# Designing a minibinder against a Paenibacillus acyl-CoA thioesterase

A phenylalanine projects from a strand of the target, a Paenibacillus acyl-CoA thioesterase, and meets both a helix and a strand of a 65-residue minibinder. Every structure and outcome here is computed by a predictive model, not measured.

Target sequence: MIENNYISEIRQTIYLHDTDSGGVVYFGNMSRFIEMGFTEWFREFVAPIKSLNSNYGIFFVVKESKQKFRKSVYYDNEISIRTELKDMKFYTLTFLTEVKVKGEVHYSGETTLTPIDIHSGLPVKIPQEILNFKGK

Starting binder sequence: SNYVYVKLVISDAKDPSKQVLRVEDPRMTREEAEKLIDEALEILKEAQKKYGPTWELNVEIKAVN

A model of the two together, with the target as the first chain:
Amino acid sequence: MIENNYISEIRQTIYLHDTDSGGVVYFGNMSRFIEMGFTEWFREFVAPIKSLNSNYGIFFVVKESKQKFRKSVYYDNEISIRTELKDMKFYTLTFLTEVKVKGEVHYSGETTLTPIDIHSGLPVKIPQEILNFKGK
Amino acid sequence: SNYVYVKLVISDAKDPSKQVLRVEDPRMTREEAEKLIDEALEILKEAQKKYGPTWELNVEIKAVN
């Protein structure tokens, strides 16, 4: 069986403003990189999130995340942010994100998203266009 | 939601029973959680210097009503 891997990859340089006084990336900036990752994953393999939101009257929110920090990411590191869809259910999507420096995983995380109807504020089923994604 | 459940553990990946930080809080603001995690990252750095590079921080965050 051939495993079908749909992986988005972003390369990013870490700038001084991303880091604390010791040169280590703040958690909030790591969260931003994770969001960039699944945003580009949608763009590459399904559709831009903005288009999905307007077409379906929804907005994705993070329901939960599980994160593992192994090694710090420092000012002036070159990182790759690799994102793939790990799991898809009727109401949630779970992405796996890895942040690598020189090929070594410094951070890994799972982020679970759910779509919310912008009018009702309630969770809705994942749009069929996304459910039809075949690389799962 | 502006509030989250948070769980943090700093442990040795080779022997997870060895821990220097364990925090579980059923409800805090996202801002409080971010500050707590950044503090935990500093503790991780010190643990790695003192005990070795296999130490890691595991974080679980869930939105709560």

That residue is target Phe69, surrounded by binder Leu41, Leu44, Leu57 and Val59. The binder's third strand pairs, backbone to backbone, with the target strand running from Lys63 to Phe69, while its helix lies against target Phe27.

Each mutant is made from the current lead, the best design so far, and compared with it. The starting binder is the first lead, and all edits are to the binder.

## 1. p.Arg30Met + p.Asp38Arg

Q: Do these helix edits improve complementarity with the target?

A: No, predicted binding worsens greatly. Binder Arg30 only grazes target Val62, but binder Asp38 rests against target Tyr26 and hydrogen-bonds to the backbone of target Phe27. Neither replacement holds a steady contact. Losing the aspartate may cost more, since a carboxylate can accept a backbone hydrogen bond and an arginine side chain cannot.

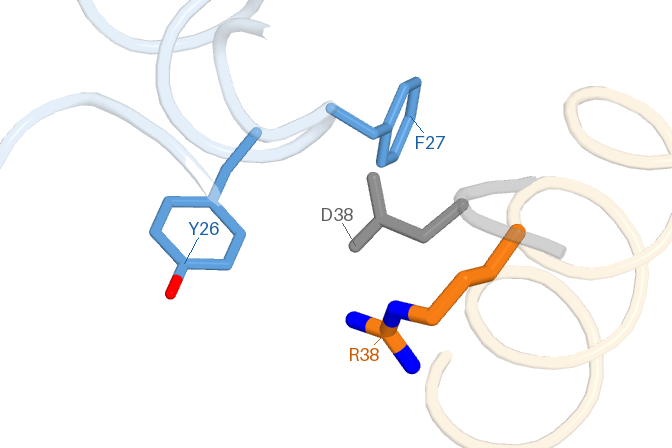
Close-up of p.Asp38Arg, with the old side chain gray, the new one orange, and target Tyr26 and Phe27 blue. Throughout, dashed lines are the polar contacts of just the one model drawn; a bond that most other predictions lack is treated as absent in the text.

## 2. p.Gln48Arg + p.Ala63Val

Q: Is this mutant worth pursuing for binding?

A: No, it is predicted to bind far worse. On the binder helix, Arg48 keeps glutamine's hydrogen bond to the target Arg70 backbone and adds one to that of target Phe69. Binder Val63 stays paired with target Lys63 and now presses against it. However, binder Leu44 leaves target Phe69, and binder Glu56 loses its packing and salt bridge with target Arg70. These indirect losses may outweigh the local gains.

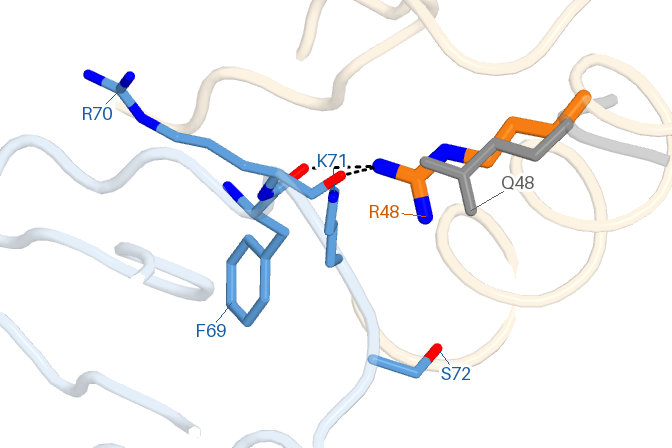
The edit p.Gln48Arg beside target Phe69, Arg70, Lys71 and Ser72.

## 3. p.Glu56Tyr + p.Leu57Gln

Q: How do these strand edits change affinity?

A: They are predicted to lower it sharply. In the current lead, Glu56 forms salt bridges with target Lys68 and Arg70, while Leu57 meets target Phe69 through packing and a backbone hydrogen bond. The mutant cannot be placed reliably on the target. Removing a matching charge and making its neighbour polar plausibly loosens this end of the strand.

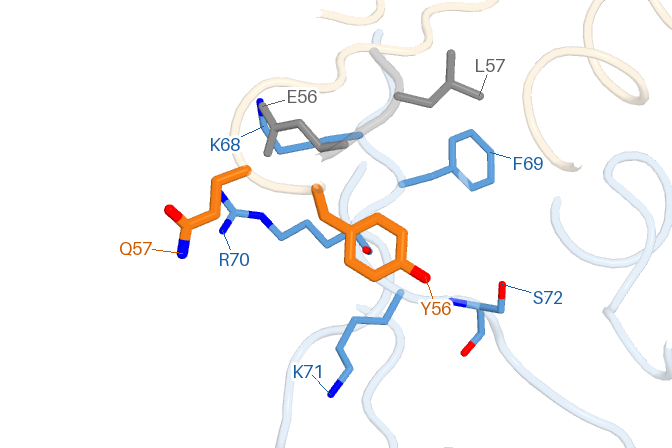
The edits p.Glu56Tyr + p.Leu57Gln, overlaid on the earlier design's pose near target Lys68, Phe69 and Arg70.

## 4. p.Lys45Leu + p.Gln48Trp

Q: Which word fits this mutant's binding, stronger or weaker?

A: Much weaker, by prediction. On the binder helix, Lys45 only brushes target Val24 and Tyr74, and Gln48 hydrogen-bonds to the target Arg70 backbone. With both replaced by hydrophobic residues, no dependable binding arrangement emerges. Tryptophan's rigid ring may be a poor substitute for glutamine's flexible amide, though the leucine could also contribute.

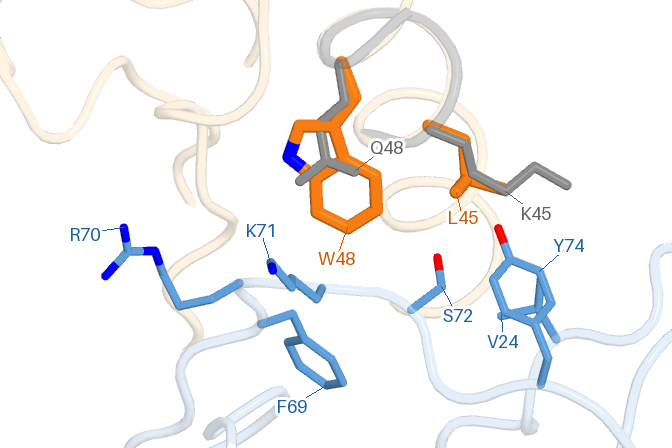
The edits p.Lys45Leu + p.Gln48Trp near target Val24, Phe69, Arg70 and Tyr74.

## 5. p.Leu41Asn + p.Glu60Asn

Q: What effect do these two asparagines have on affinity?

A: Computed affinity decreases. Binder Asn41 still touches target Phe69, now joined by binder Ile37, but a polar amide probably suits that ring less than leucine does. On the binder strand, Asn60 removes a negative charge close to target Glu64, yet gives up packing against target Lys66 and hardly reaches the target.

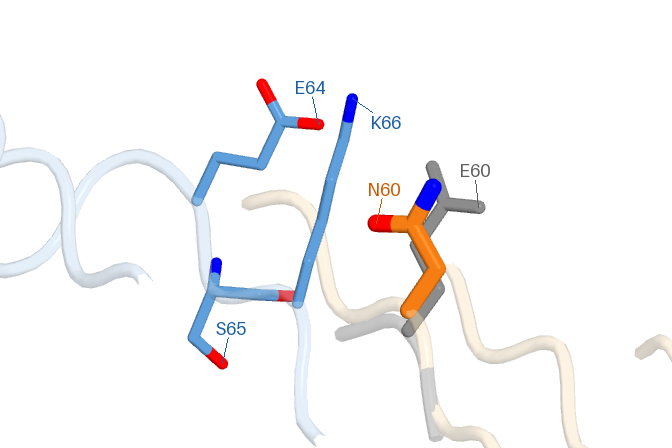
The edit p.Glu60Asn opposite target Glu64, Ser65 and Lys66.

## 6. p.Leu41Lys + p.Lys45Glu

Q: Does this pair of helix edits improve the fit to the target?

A: No, modelled binding worsens. Binder Lys41 stays against target Phe69 and hydrogen-bonds to the target Val25 backbone. Binder position 45, previously peripheral, gains a hydrogen bond to target Ser72, and binder Ile37 again reaches target Phe69. These gains do not explain the decline. As in mutant 5, a polar group beside the ring may be costly.

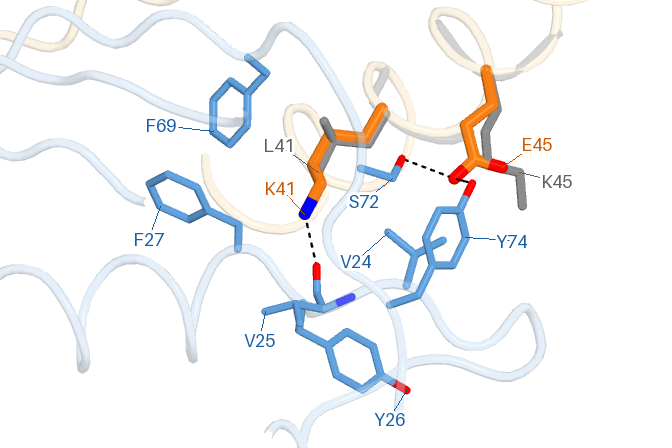
The edits p.Leu41Lys + p.Lys45Glu among target Val25, Phe27, Phe69 and Ser72.

## 7. p.Val6Ala + p.Glu60His

Q: Is this combination worth pursuing for binding?

A: Yes, it is predicted to bind better, and it becomes the current lead. Where binder Glu60 puts a like charge near target Glu64, histidine offers a hydrogen bond and packing, while keeping contact with target Lys66. Binder Arg30 also gains a hydrogen bond to the target Val62 backbone, and binder Ala63 settles against target Lys63.

Trading repulsion for a hydrogen bond is a likely explanation. Position 6, on the binder's first strand, has no steady target contact before or after, but an indirect contribution remains possible.

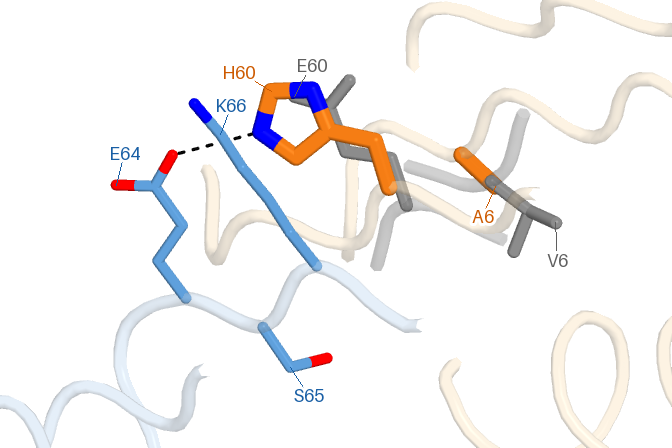
The edits p.Val6Ala + p.Glu60His, shown with target Glu64, Ser65 and Lys66.

## 8. p.Ile37Thr

Q: How does this helix edit change affinity?

A: It is expected to raise it, and Thr37 joins the current lead. Both side chains lie against target Phe27 and Phe69. Threonine keeps isoleucine's branching next to the backbone but is smaller and carries a hydroxyl. The gain belongs to this edit alone, although the unchanged contacts do not explain it.

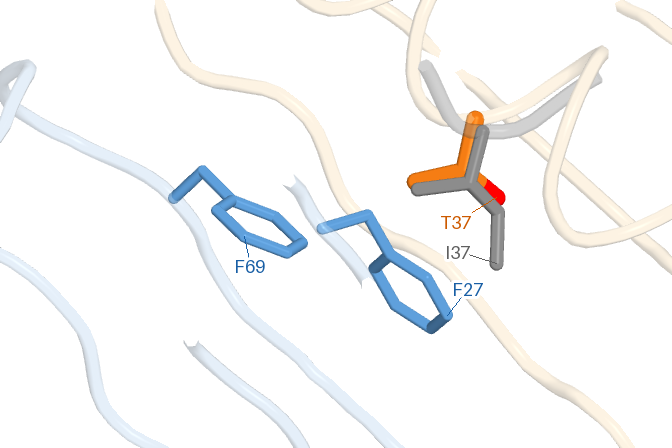
The edit p.Ile37Thr beside target Phe27 and Phe69.

## 9. p.Leu44Ile + p.Lys62Glu

Q: Is binding stronger or weaker with these edits?

A: Weaker, according to the prediction. On the binder helix, Ile44 loses leucine's contact with target Phe69. On the binder strand, Glu62 lies against target Glu64 as lysine does, but brings two negative charges together. Lost packing, repulsion or both could be responsible.

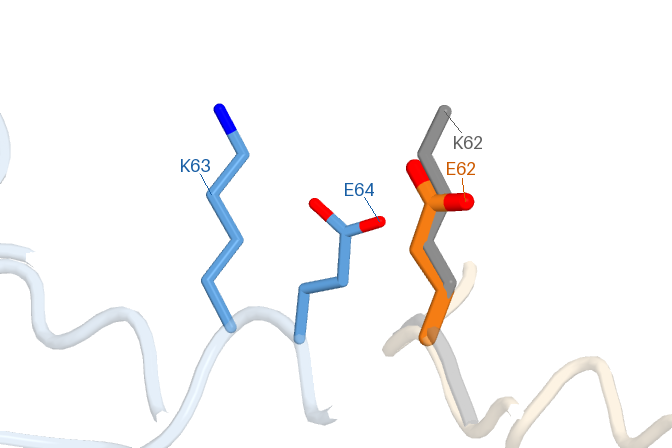
The edit p.Lys62Glu next to target Lys63 and Glu64.

## 10. p.Glu56Gly + p.Val59Glu

Q: What is the effect of these strand edits on affinity?

A: Predicted affinity falls steeply, and the mutant's position on the target is uncertain. Glycine cannot supply the salt bridges from binder Glu56 to target Lys68 and Arg70. In the current lead, Val59 pairs with the target Gln67 backbone and touches target Phe69, so glutamate there would probably put a charge in hydrophobic surroundings.

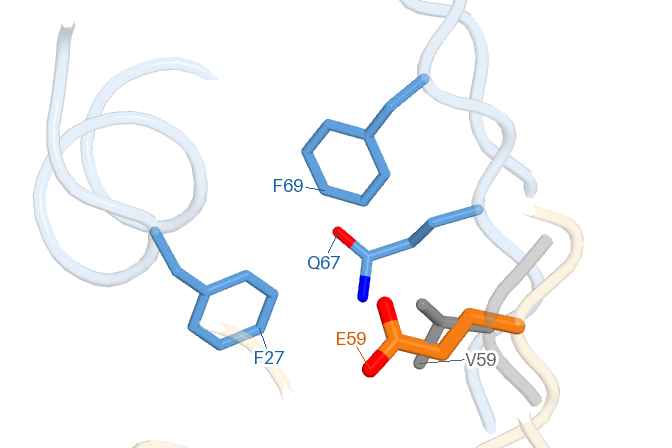
The edit p.Val59Glu, laid onto the earlier design's pose with target Phe27, Gln67 and Phe69.

## 11. p.Asp38Gln + p.Leu57Glu

Q: Do these edits improve complementarity at the interface?

A: No, computed binding is far worse, with no trustworthy model of the complex. Glutamine may weaken the hydrogen bond that binder Asp38 makes to the target Phe27 backbone. Binder Leu57 pairs with and leans on target Phe69, and a carboxylate is probably a poor partner for that ring.

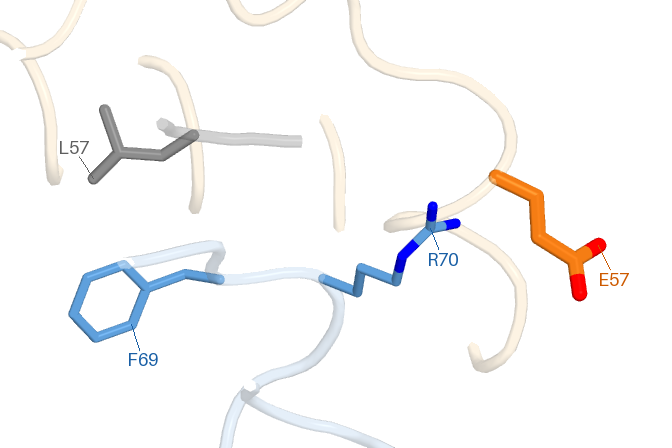
The edit p.Leu57Glu, superimposed on the earlier design's pose beside target Phe69 and Arg70.

## 12. p.Lys62Arg + p.Ala63Leu

Q: Are these strand edits worth pursuing?

A: Not for binding, which is predicted to stay about the same, so the current lead stands. Binder Arg62 preserves the positive charge and the contact with target Glu64. Binder Leu63 keeps alanine's backbone hydrogen bond and packing with target Lys63. Binder Asp38 gains packing against target Phe27, without evident benefit.

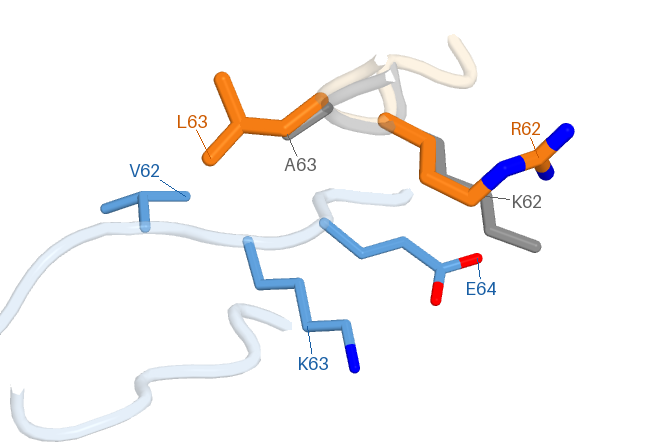
The edits p.Lys62Arg + p.Ala63Leu alongside target Val62, Lys63 and Glu64.

## 13. p.Gln48Phe + p.Glu56Lys

Q: How does this pair change affinity for the target?

A: It lowers predicted affinity greatly. No reliable placement is found, so the explanation is inferred from the current lead. A phenylalanine side chain cannot reproduce the hydrogen bond from binder Gln48 to the target Arg70 backbone. Binder Lys56 would face target Lys68 and Arg70 with a like charge in place of salt bridges.

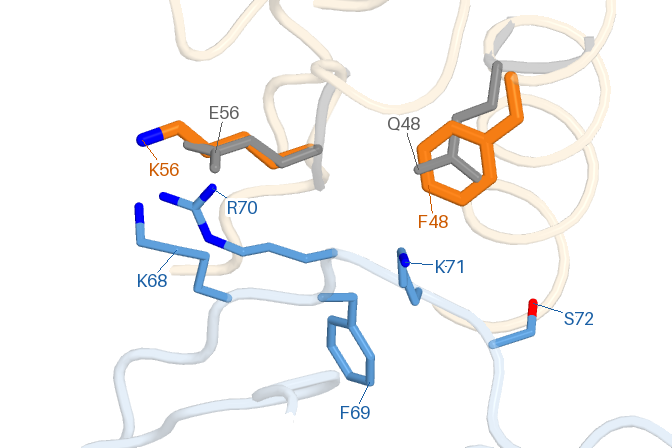
The edits p.Gln48Phe + p.Glu56Lys, overlaid on the earlier design's pose near target Lys68, Phe69 and Arg70.

## 14. p.Asn58Gln + p.Val59Phe

Q: Stronger or weaker: which describes this mutant's binding?

A: Far weaker, as modelled. Binder Gln58 touches target Lys68 but lacks asparagine's hydrogen bond to it, and binder Glu56 loses its salt bridge to the same lysine. Binder Phe59 keeps the backbone pairing but shifts its packing from target Phe69 to target Phe27 and Gln67. Although binder Ile61 gains packing with target Ser65, the larger side chains seem to disturb a close fit.

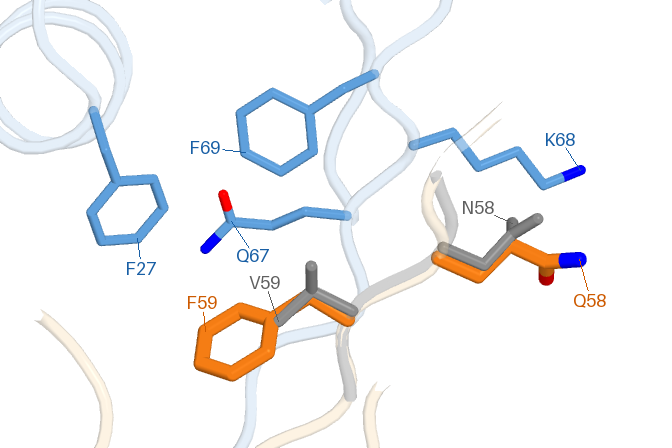
The edits p.Asn58Gln + p.Val59Phe with target Phe27, Gln67, Lys68 and Phe69.

## 15. p.Asp38Glu + p.Asn58Asp

Q: What effect do these edits have on the binder's affinity?

A: Predicted affinity increases, and both enter the current lead. Binder Asp58 replaces a hydrogen bond to target Lys68 with a salt bridge and packing. Binder Glu38 trades a hydrogen bond to the target Phe27 backbone for packing against that residue. Binder Glu56 loses its packing with target Arg70 but keeps the salt bridge.

Aspartate plausibly helps by adding a complementary charge with almost no change in size, though the two edits' contributions cannot be separated.

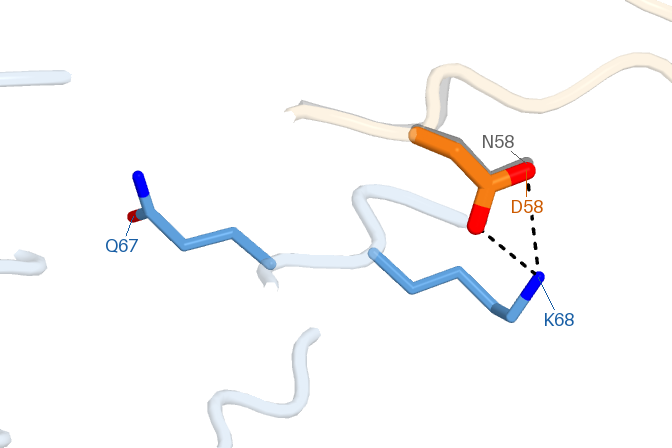
The edit p.Asn58Asp across from target Gln67 and Lys68.

## 16. p.Gln48Leu + p.Glu56Pro

Q: Does this mutant complement the target better?

A: No, predicted binding worsens severely, and the bound arrangement is unresolved. Leucine lacks the amide that links binder Gln48 to the target Arg70 backbone. Proline removes the charge that binder Glu56 offers target Lys68 and Arg70, and may also distort the start of the strand.

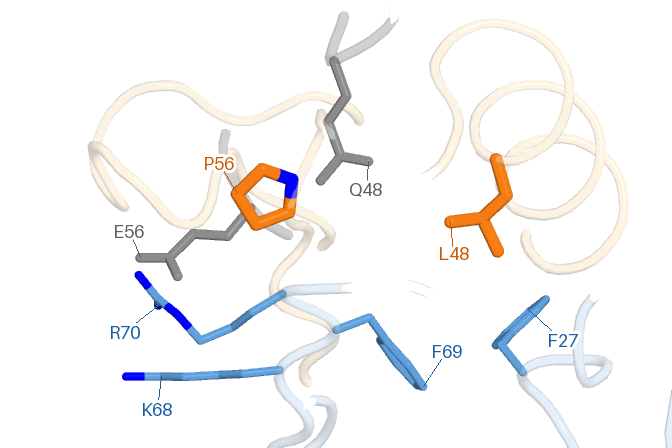
The edits p.Gln48Leu + p.Glu56Pro with target Phe27, Lys68, Phe69 and Arg70.

## 17. p.Glu56Ser + p.Leu57Asp

Q: Is this strand mutant worth taking further?

A: No, it is expected to bind far worse, and it has no convincing placement. The negative charge moves from binder position 56 to 57, but adjacent side chains on a strand point in opposite directions. The charge would therefore probably leave target Lys68 and Arg70 and take leucine's place against target Phe69.

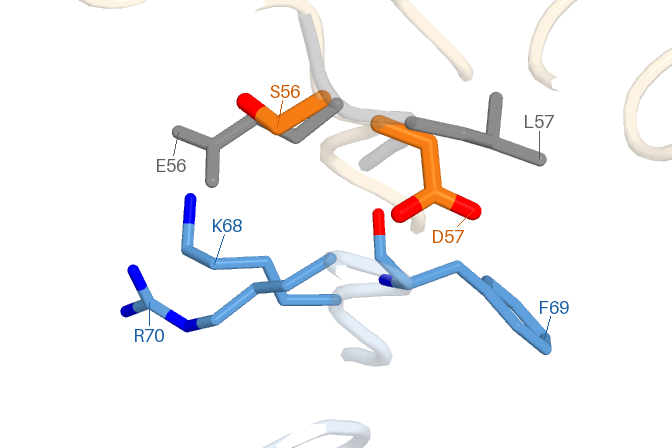
The edits p.Glu56Ser + p.Leu57Asp, laid onto the earlier design's pose beside target Lys68, Phe69 and Arg70.

## What this target wants from a binder

The best design is mutant 15, carrying p.Val6Ala + p.Ile37Thr + p.Asp38Glu + p.Asn58Asp + p.Glu60His. It is predicted to bind far better than the starting binder, and its interface is modelled with confidence.

Final binder sequence: SNYVYAKLVISDAKDPSKQVLRVEDPRMTREEAEKLTEEALEILKEAQKKYGPTWELDVHIKAVN

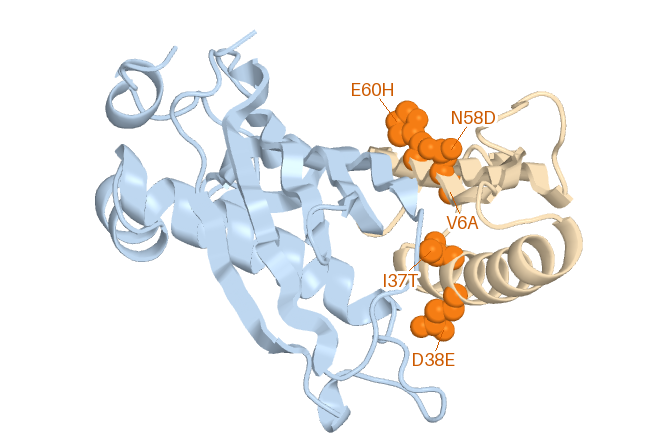
The whole final complex, with the target pale blue, the binder pale orange and the side chains that differ from the start as orange spheres.

The predictions favor a binder strand whose positions 57, 59, 61 and 63 pair with the backbone of target Phe69, Gln67, Ser65 and Lys63. One face of that strand matches the target's charges: acidic Glu56 and Asp58 meet the basic patch of target Lys68 and Arg70, while His60 and a basic residue at 62 meet target Glu64.

On the other face, they favor moderately sized aliphatic side chains, binder Leu57 and Val59, which join Leu41 of the helix around target Phe69. Binder Glu34, Thr37, Glu38 and Leu41 cover target Phe27, with the small threonine preferred to isoleucine. At the margins, binder Arg30 and Gln48 hydrogen-bond to the target backbone, and binder Lys45 forms a salt bridge with target Asp20.

Most edits come in pairs, so the cautions for single binder positions are inferences. The predictions favor avoiding polar or charged residues at 41, 57 and 59, an aromatic ring at 59, acids facing target Glu64, loss of the acid at 38 or 56, and replacement of Gln48.